Biochemist: The target is a histidine triad (HIT) family protein, and the binder is a nanobody.

Target sequence: MAEDCIFCRIVAGDIPGRIVAETDHAVAFLDANPLAPGHTLVVPREHYARLDEIPSDEAADLFGAVHDITDSVEAAVDADAVSIGINDGEAAGQEVPHTHVHLVPRFEGDGGGPFHAINPNSEQPSDAELDEIADAIRDA

Starting nanobody: QLQLVESGGGLVQAGGSMRLSCAASGTYKFVSMGWHRQAPGKQRELVAKIVFSYILYDDSVKGRFTISRDNTKNTVYLQMNSLKVEDTAVYYCAARIISDSRKKYWGQGTQVTVSS

Structure prediction before any mutation:
């Protein structure tokens, strides 16, 4: 499994990657097929397909790495903003089954959309339905 | 220290064309080079910029303006065609260099006036 994972091979140094930062549990490298200049992936060093598979301390380190590098990515390419996101699961568009956080530099006029464009629901829930959903999340 | 010097501004009739130039001092590697403009009473806004190999235009100038770069002269150009009165502004050259990417450098600006 890990030997077939292209991100594991990049982390191990088995194939070329343009690594820009490393922490105890995370590696940041450029996306080989970037959406914008400076498009960066931040991945856990260990092979976890889904976000909830990552141990809490390793997940904290992963998001710490994201926090620490985002400003550098933005500055390095003169970006106006950064879109930060994870496609967690095939239905969200995850193509590589190794958790990866996208840092996508954004520019005024780049034609890109915000996260609000993801499958907008035409029906708005009632207050009571929102309360029930909130309870379900807390109990899960 | 990077210095940017604009030239090419002036008075032009609506429908006309004008080319702005911005010469950069020294032998720096650039993250970006581009043009902003500021009309009277408005905020300075991006017109066009080159970020490494990517070119970006404000929607209001797409199809009319072309940004280009001559690496041999360390110069960025803005070719402005089909000019409108609303293009009247002070045009500023801006750049960021790789060695100091957190600092944006500005030229002194050149006035472009489009008369009807």
């Amino acid at each position: 499994m890990a030997e077939d994972c292209i991100f594991c091979r990049i982390v191990a140094g088995d194939i070329p990657g343009r690594i820009v930062a490393e922490t105890d549990h995370a590696v940041a490298f450029l996306d080989a097929n970037p959406l914008a200049p400076g498009h960066t992936l931040v991945v856990p060093r260990e092979h976890y397909a889904r976000l909830d598979e990552i141990p809490s301390d390793e997940a904290a380190d992963l998001f710490g790495a994201v926090h620490d590098i985002t400003d550098s990515v933005e500055a390095a390419v003169d970006a106006d903003a950064v879109s930060i996101g994870i496609n967690d699961g095939e239905a969200a568009g995850q193509e590589v089954p190794h958790t990866h956080v996208h840092l996508v530099p954004r520019f005024e006029g780049d034609g890109g959309g915000p996260f609000h464009a993801i499958n907008p629901n035409s029906e708005q829930p009632s207050d009571a339905e929102l309360d029930e959903i909130a309870d379900a999340i807390r109990d899960a | 220290q990077l210095q940017l010097v604009e030239s090419g501004g002036g008075l032009v009739q609506a429908g006309g064309s004008m080319r702005l130039s911005c010469a950069a001092s020294g032998t720096y590697k650039f993250v970006s080079m581009g043009w902003h403009r500021q009309a009277p009473g408005k905020q300075r806004e991006l017109v066009a910029k080159i970020v490494f190999s990517y070119i970006l235009y404000d929607d209001s100038v797409k199809g009319r303006f072309t940004i280009s770069r001559d690496n041999t002269k360390n110069t960025v150009y803005l070719q402005m065609n089909s000019l409108k009165v609303e293009d009247t502004a002070v045009y500023y050259c801006a750049a960021r260099i790789i060695s100091d990417s957190r600092k944006k450098y500005w030229g002194q600006g050149t006035q472009v006036t489009v008369s009807s």

Where do they meet?

Structural biologist: Every structure and outcome here is a prediction, with no measured binding behind it. The target offers a helix carrying Ala75, Ala76 and Val77, nonpolar loop residues Pro37 and Phe107, and acidic groups including Asp71 and Asp78. Numbering runs sequentially along each chain, without an antibody scheme.

Biochemist: The starting nanobody is our working design. Its Phe52 in CDR2 rests against target Val77, and its Arg96 in CDR3 forms a salt bridge with target Asp78. Does F52I+R96K compromise recognition of the target?

Structural biologist: Yes, predicted recognition is compromised, so the working design stays. No reliable bound arrangement emerges, leaving no new contacts to read, and this pair alone can't tell us which swap is responsible.

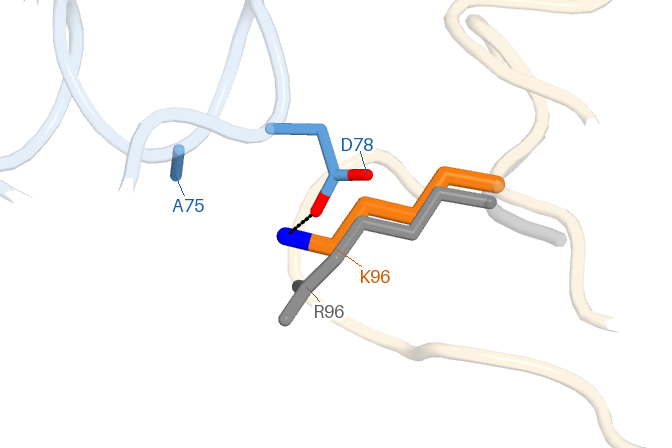
The R96K swap near target Ala75 and Asp78, with the old side chain gray, the new one orange and target residues blue. Throughout, dashed lines are the polar contacts of just the one model drawn; only those that persist from model to model count as bonds in the text.

Biochemist: The binder's Lys49 in CDR2 pairs with the charge of target Asp78, hydrogen-bonds to its backbone and touches target Phe107. Does K49N reduce the binder's affinity?

Structural biologist: Yes, predicted affinity seems to decrease, so lysine stays. The binder can't be placed with confidence. Asparagine is shorter and neutral, so it probably can't replace lysine's hold on that aspartate.

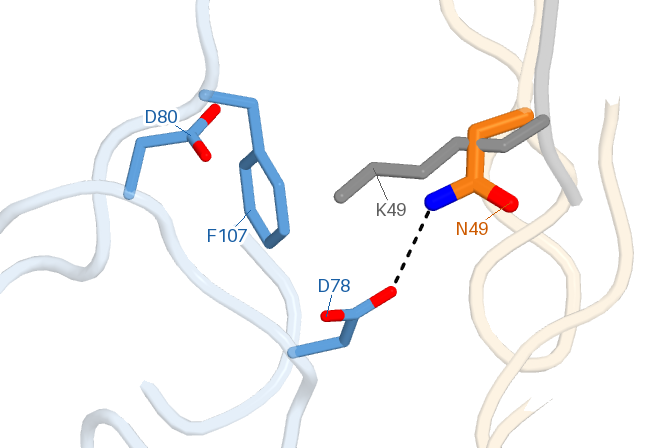
K49N with target Asp78, Asp80 and Phe107.

Biochemist: The binder's Tyr54 in CDR2 lies against target Pro37, while its Ile97 in CDR3 has no consistent target contact. Should I expect Y54S+I97D to boost binding?

Structural biologist: No, expect a large decline, and neither swap is kept. The bound arrangement is uncertain. Serine may cover the proline poorly, or aspartate may disturb CDR3 or be repelled by this acidic site.

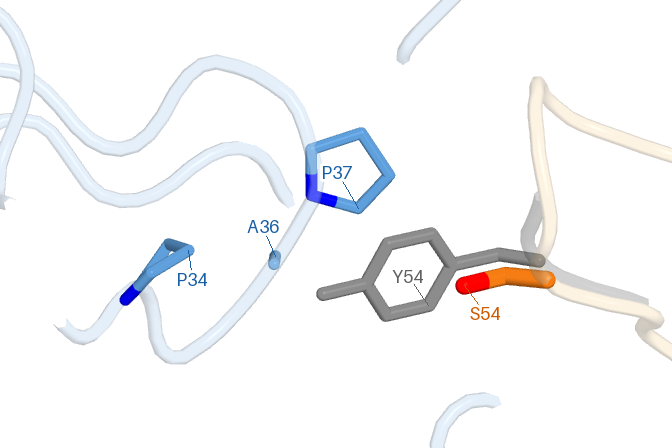
Y54S with target Pro34, Ala36 and Pro37.

Biochemist: Back to the binder's Arg96, paired with target Asp78. Is binding better after R96K alone, or not?

Structural biologist: Not better; it's predicted to be about unchanged, so arginine stays. Lysine preserves the salt bridge, and the binder's Lys104 gains one to the same aspartate. That points to F52I as the likely liability in the earlier pair.

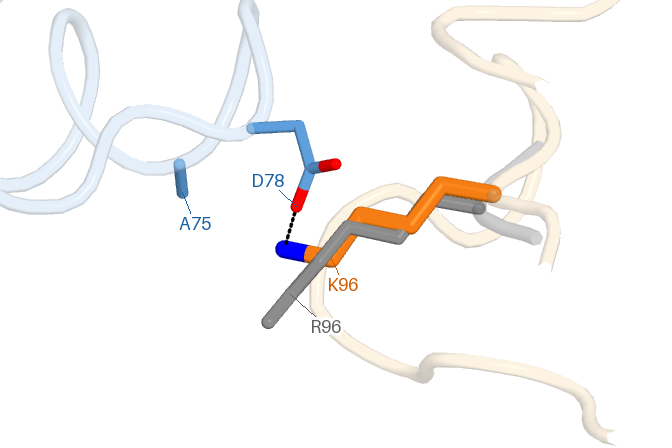
R96K with target Ala75 and Asp78.

Biochemist: The binder still has Tyr54 on target Pro37. Claim: the Y54I variant is a better binder than the working design. Agree or disagree?

Structural biologist: Disagree; it's modelled as about equal and isn't adopted. Isoleucine still meets the proline, suggesting an aromatic ring is dispensable here. Elsewhere, binder Lys49 loses contact with target Phe107, and binder Val51 with target Val77.

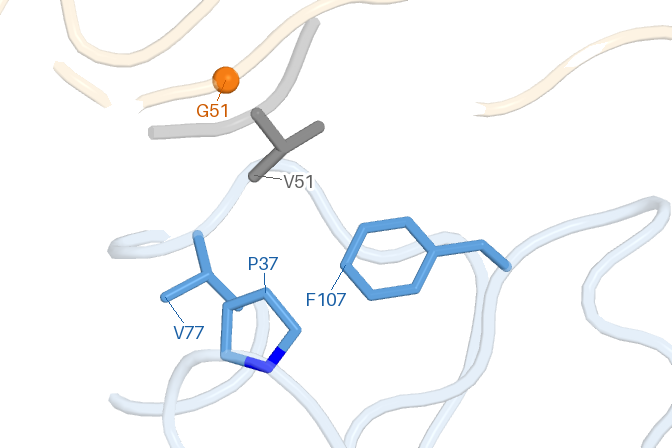
V51G with target Pro37, Val77 and Phe107.

Biochemist: That skips a design that comes just before Y54I, against the same working design. The binder's Val51 in CDR2 sits among target Pro37, Val77 and Phe107, and its Arg96 pairs with target Asp78. Does V51G+R96H leave affinity intact?

Structural biologist: No, predicted affinity drops sharply, so both swaps are discarded. There is no dependable complex to inspect. Glycine would strip away nonpolar contact, and mostly neutral histidine would weaken the charge pairing; either could contribute.

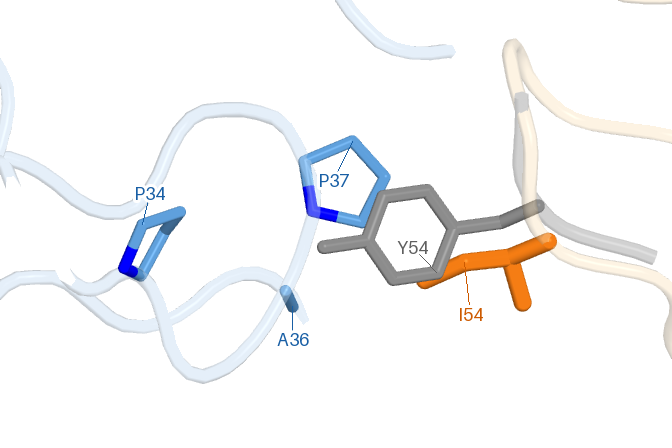
Y54I with target Pro34, Ala36 and Pro37.

Biochemist: Consider the binder's Tyr54 again, beside target Pro37. Does Y54L compromise recognition?

Structural biologist: No, predicted recognition improves, and Y54L enters the working design. Leucine touches both Pro37 and Phe107 on the target, while binder Lys49 gives up its contact with that phenylalanine. Isoleucine reaches only the proline, so the advantage probably comes from leucine's shape, with its branch farther from the backbone.

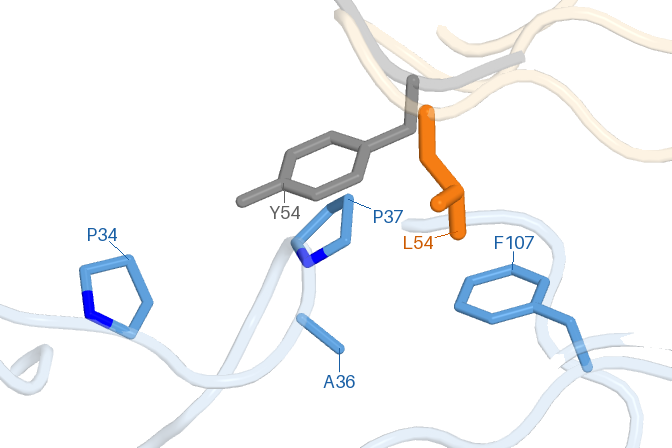
Y54L with target Pro34, Ala36, Pro37 and Phe107.

Biochemist: The binder's Val51 touches target Pro37, Val77 and Phe107. Its Arg102 in CDR3 meets the target helix through a salt bridge to Asp71, a hydrogen bond to Ser72 and contact with Ala75. Does V51W+R102N reduce affinity?

Structural biologist: Yes, computed affinity seems to decrease greatly, so we keep neither. No convincing placement emerges. Tryptophan may be too bulky for valine's space, while asparagine lacks arginine's reach and charge, and I can't separate those effects.

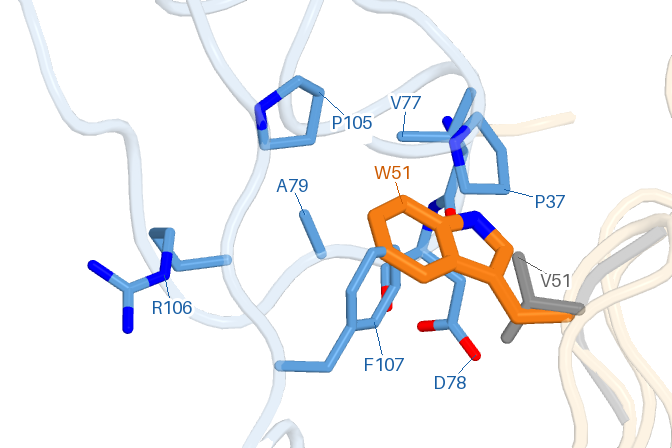
V51W with target residues including Pro37, Val77 and Phe107.

Biochemist: The binder's Asp58 in CDR2 sits near target Glu108, which is also negative. Should I expect D58R to boost binding?

Structural biologist: Yes, a boost is predicted, and D58R joins Y54L in the working design. Arginine forms a salt bridge with that glutamate, which also gains contact with the binder's framework residue Leu46. Turning repulsion into attraction is the likely reason.

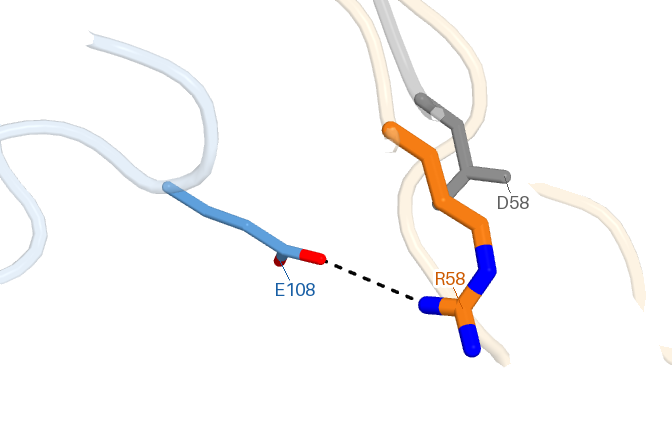
D58R with target Glu108.

Biochemist: The binder's Val51 remains among target Pro37, Val77 and Phe107. Is binding better after V51Y, or not?

Structural biologist: Not. It's predicted to be far worse, and valine stays. The complex is too uncertain to describe, but this swap isolates the position. I infer that a large ring with a polar tip fits poorly in a snug nonpolar space.

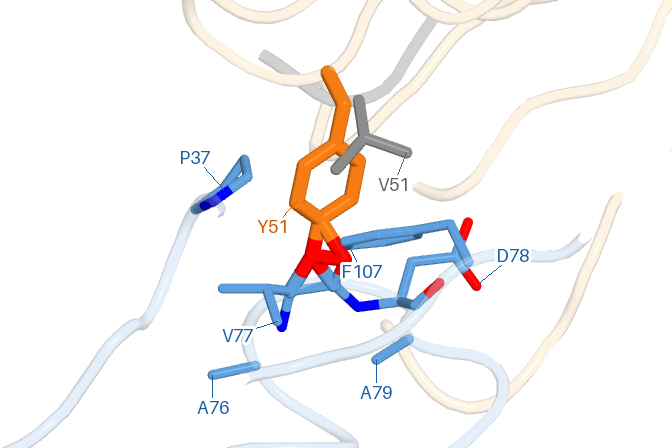
V51Y with target residues including Pro37, Val77 and Phe107.

Biochemist: In the binder's CDR3, Arg96 pairs with target Asp78, and Ser101 only grazes target Ala75 and Ala76. Claim: R96Y+S101V makes a better binder than the working design. Agree or disagree?

Structural biologist: Disagree; predicted binding is about equal, so the working design stands. Tyrosine touches the aspartate without a salt bridge, while valine settles against both alanines. A loss and a gain may be cancelling.

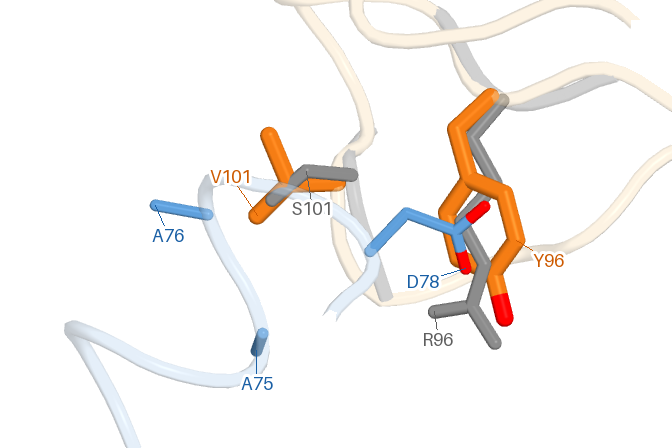
R96Y+S101V with target Ala75, Ala76 and Asp78.

Biochemist: So binder Arg96 still pairs with target Asp78, and binder Ser101 still skims those alanines. Does R96K+S101V leave affinity intact?

Structural biologist: No, predicted affinity actually increases, by a lot, and both swaps enter the working design. Lysine keeps the salt bridge and adds a hydrogen bond to the backbone of target Ala75. Valine covers both alanines, though binder Val51 loses contact with target Val77. Neither swap comes with a gain in its earlier settings, so they may work together to seat CDR3 on the helix.

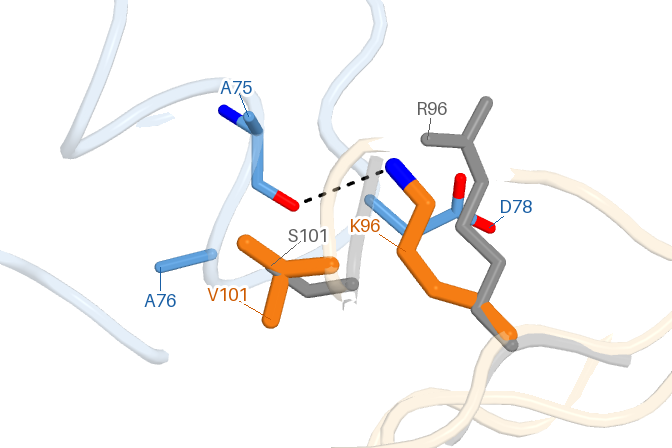
R96K+S101V with target Ala75, Ala76 and Asp78.

Biochemist: In the binder's CDR2, Leu56 lies against target Phe107 and Asp110, and Tyr57 just brushes target Gly109. Does L56H+Y57F compromise recognition?

Structural biologist: Yes, modelled recognition is badly compromised, and the pair is dropped. Histidine retains only target Phe107, and the new phenylalanine hardly reaches target Glu108 and Gly109. Binder Val51 loses target Pro37 and binder Leu54 loses target Phe107, although binder Lys49 gains a salt bridge to target Asp80. The nonpolar cluster seems to loosen, but I can't assign that to one swap.

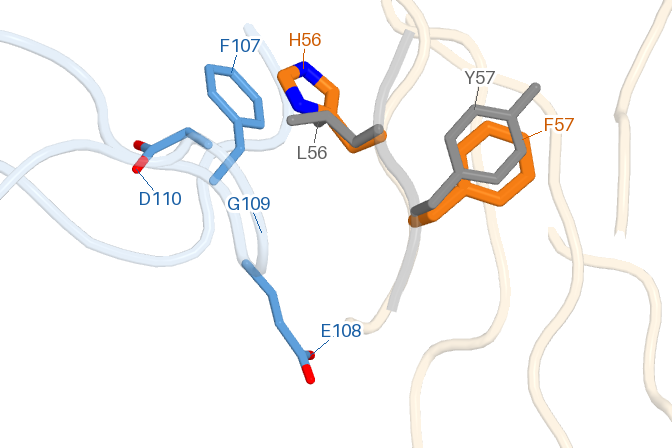
L56H+Y57F with target Phe107, Glu108, Gly109 and Asp110.

Biochemist: The binder's Val101 covers target Ala75 and Ala76. Does V101A reduce affinity?

Structural biologist: Yes, affinity seems to decrease in the prediction, so valine stays. Alanine reaches only target Ala76, which suggests that valine's extra methyl groups help by spanning both residues.

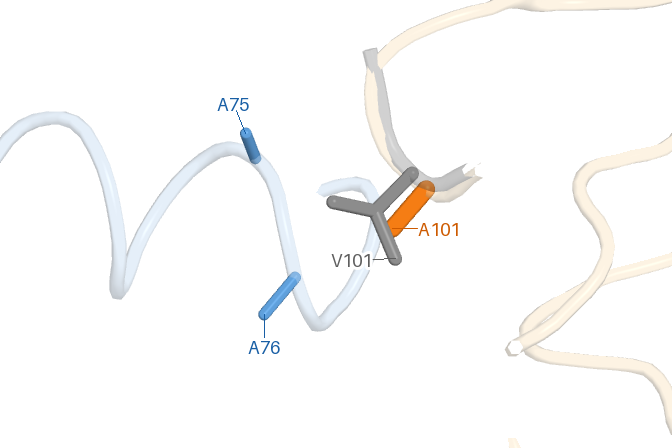
V101A with target Ala75 and Ala76.

Biochemist: The binder's Leu56 still contacts target Phe107 and Asp110. Should I expect L56V to boost binding?

Structural biologist: No, expect a decline, so leucine stays. Valine keeps target Phe107 but loses Asp110, probably because it is shorter. Binder Lys49 again gains a salt bridge to target Asp80, apparently without making up the loss.

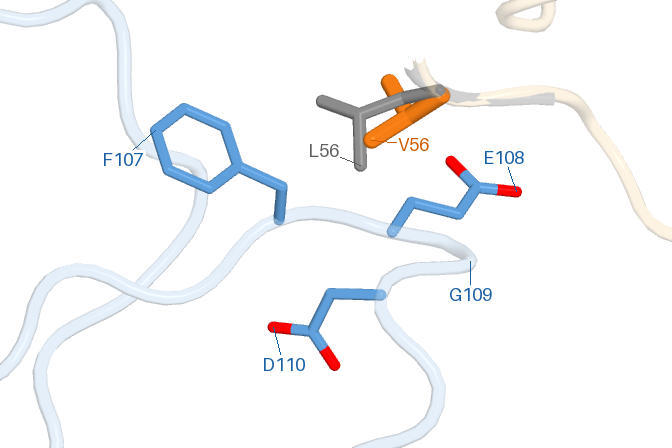
L56V with target Phe107, Glu108, Gly109 and Asp110.

Biochemist: The binder's Val51 now touches target Pro37 and Phe107. Is binding better after V51R, or not?

Structural biologist: Not. It's predicted to be much worse, and the swap is rejected. No trustworthy arrangement emerges. Despite the acidic residues nearby, this spot is nonpolar and probably can't accommodate a long, charged side chain.

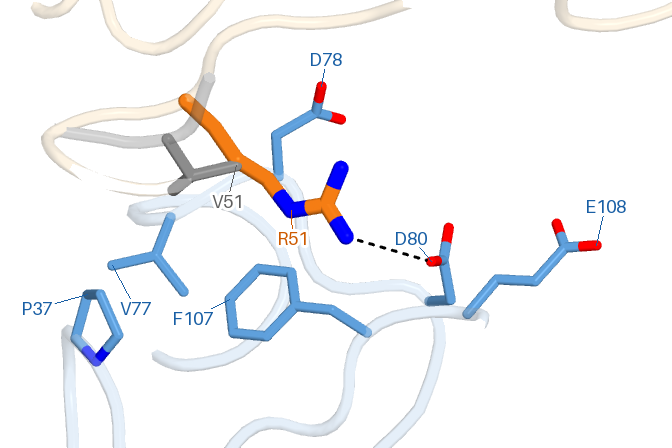
V51R with target residues including Pro37, Val77, Asp78 and Phe107.

Biochemist: Which design comes out best overall?

Structural biologist: The one carrying Y54L+D58R+R96K+S101V. It is predicted to bind far better than the starting nanobody, with a confidently modelled interface.

Final sequence: QLQLVESGGGLVQAGGSMRLSCAASGTYKFVSMGWHRQAPGKQRELVAKIVFSLILYRDSVKGRFTISRDNTKNTVYLQMNSLKVEDTAVYYCAAKIISDVRKKYWGQGTQVTVSS

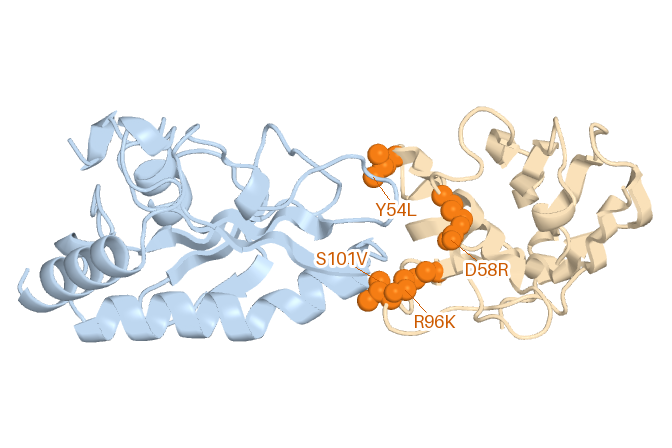
The whole final complex, with the target pale blue, the binder pale orange and side chains that differ from the start as orange spheres.

Biochemist: What does this target want from a binder?

Structural biologist: The predictions favor well-fitted aliphatic side chains on its nonpolar patches. Binder Val51 and Leu54 share target Pro37 and Phe107, binder Leu56 spans target Phe107 and Asp110, and binder Val101 covers target Ala75 and Ala76. Binder Phe52 on target Val77 also seems worth keeping, on indirect evidence.

They also favor positive partners for the acidic groups. Binder Lys49, Lys96 and Lys104 converge on target Asp78, which also hydrogen-bonds to binder Ser32. Binder Arg58 meets target Glu108, and binder Arg102 meets target Asp71, though Arg102 is never swapped alone.

They argue against bulky or charged residues at binder position 51, shorter side chains at 56 or 101, giving up the lysine at 49, and an acid at 58. Positive charge is favored where it can reach a carboxylate without intruding on the nonpolar cluster.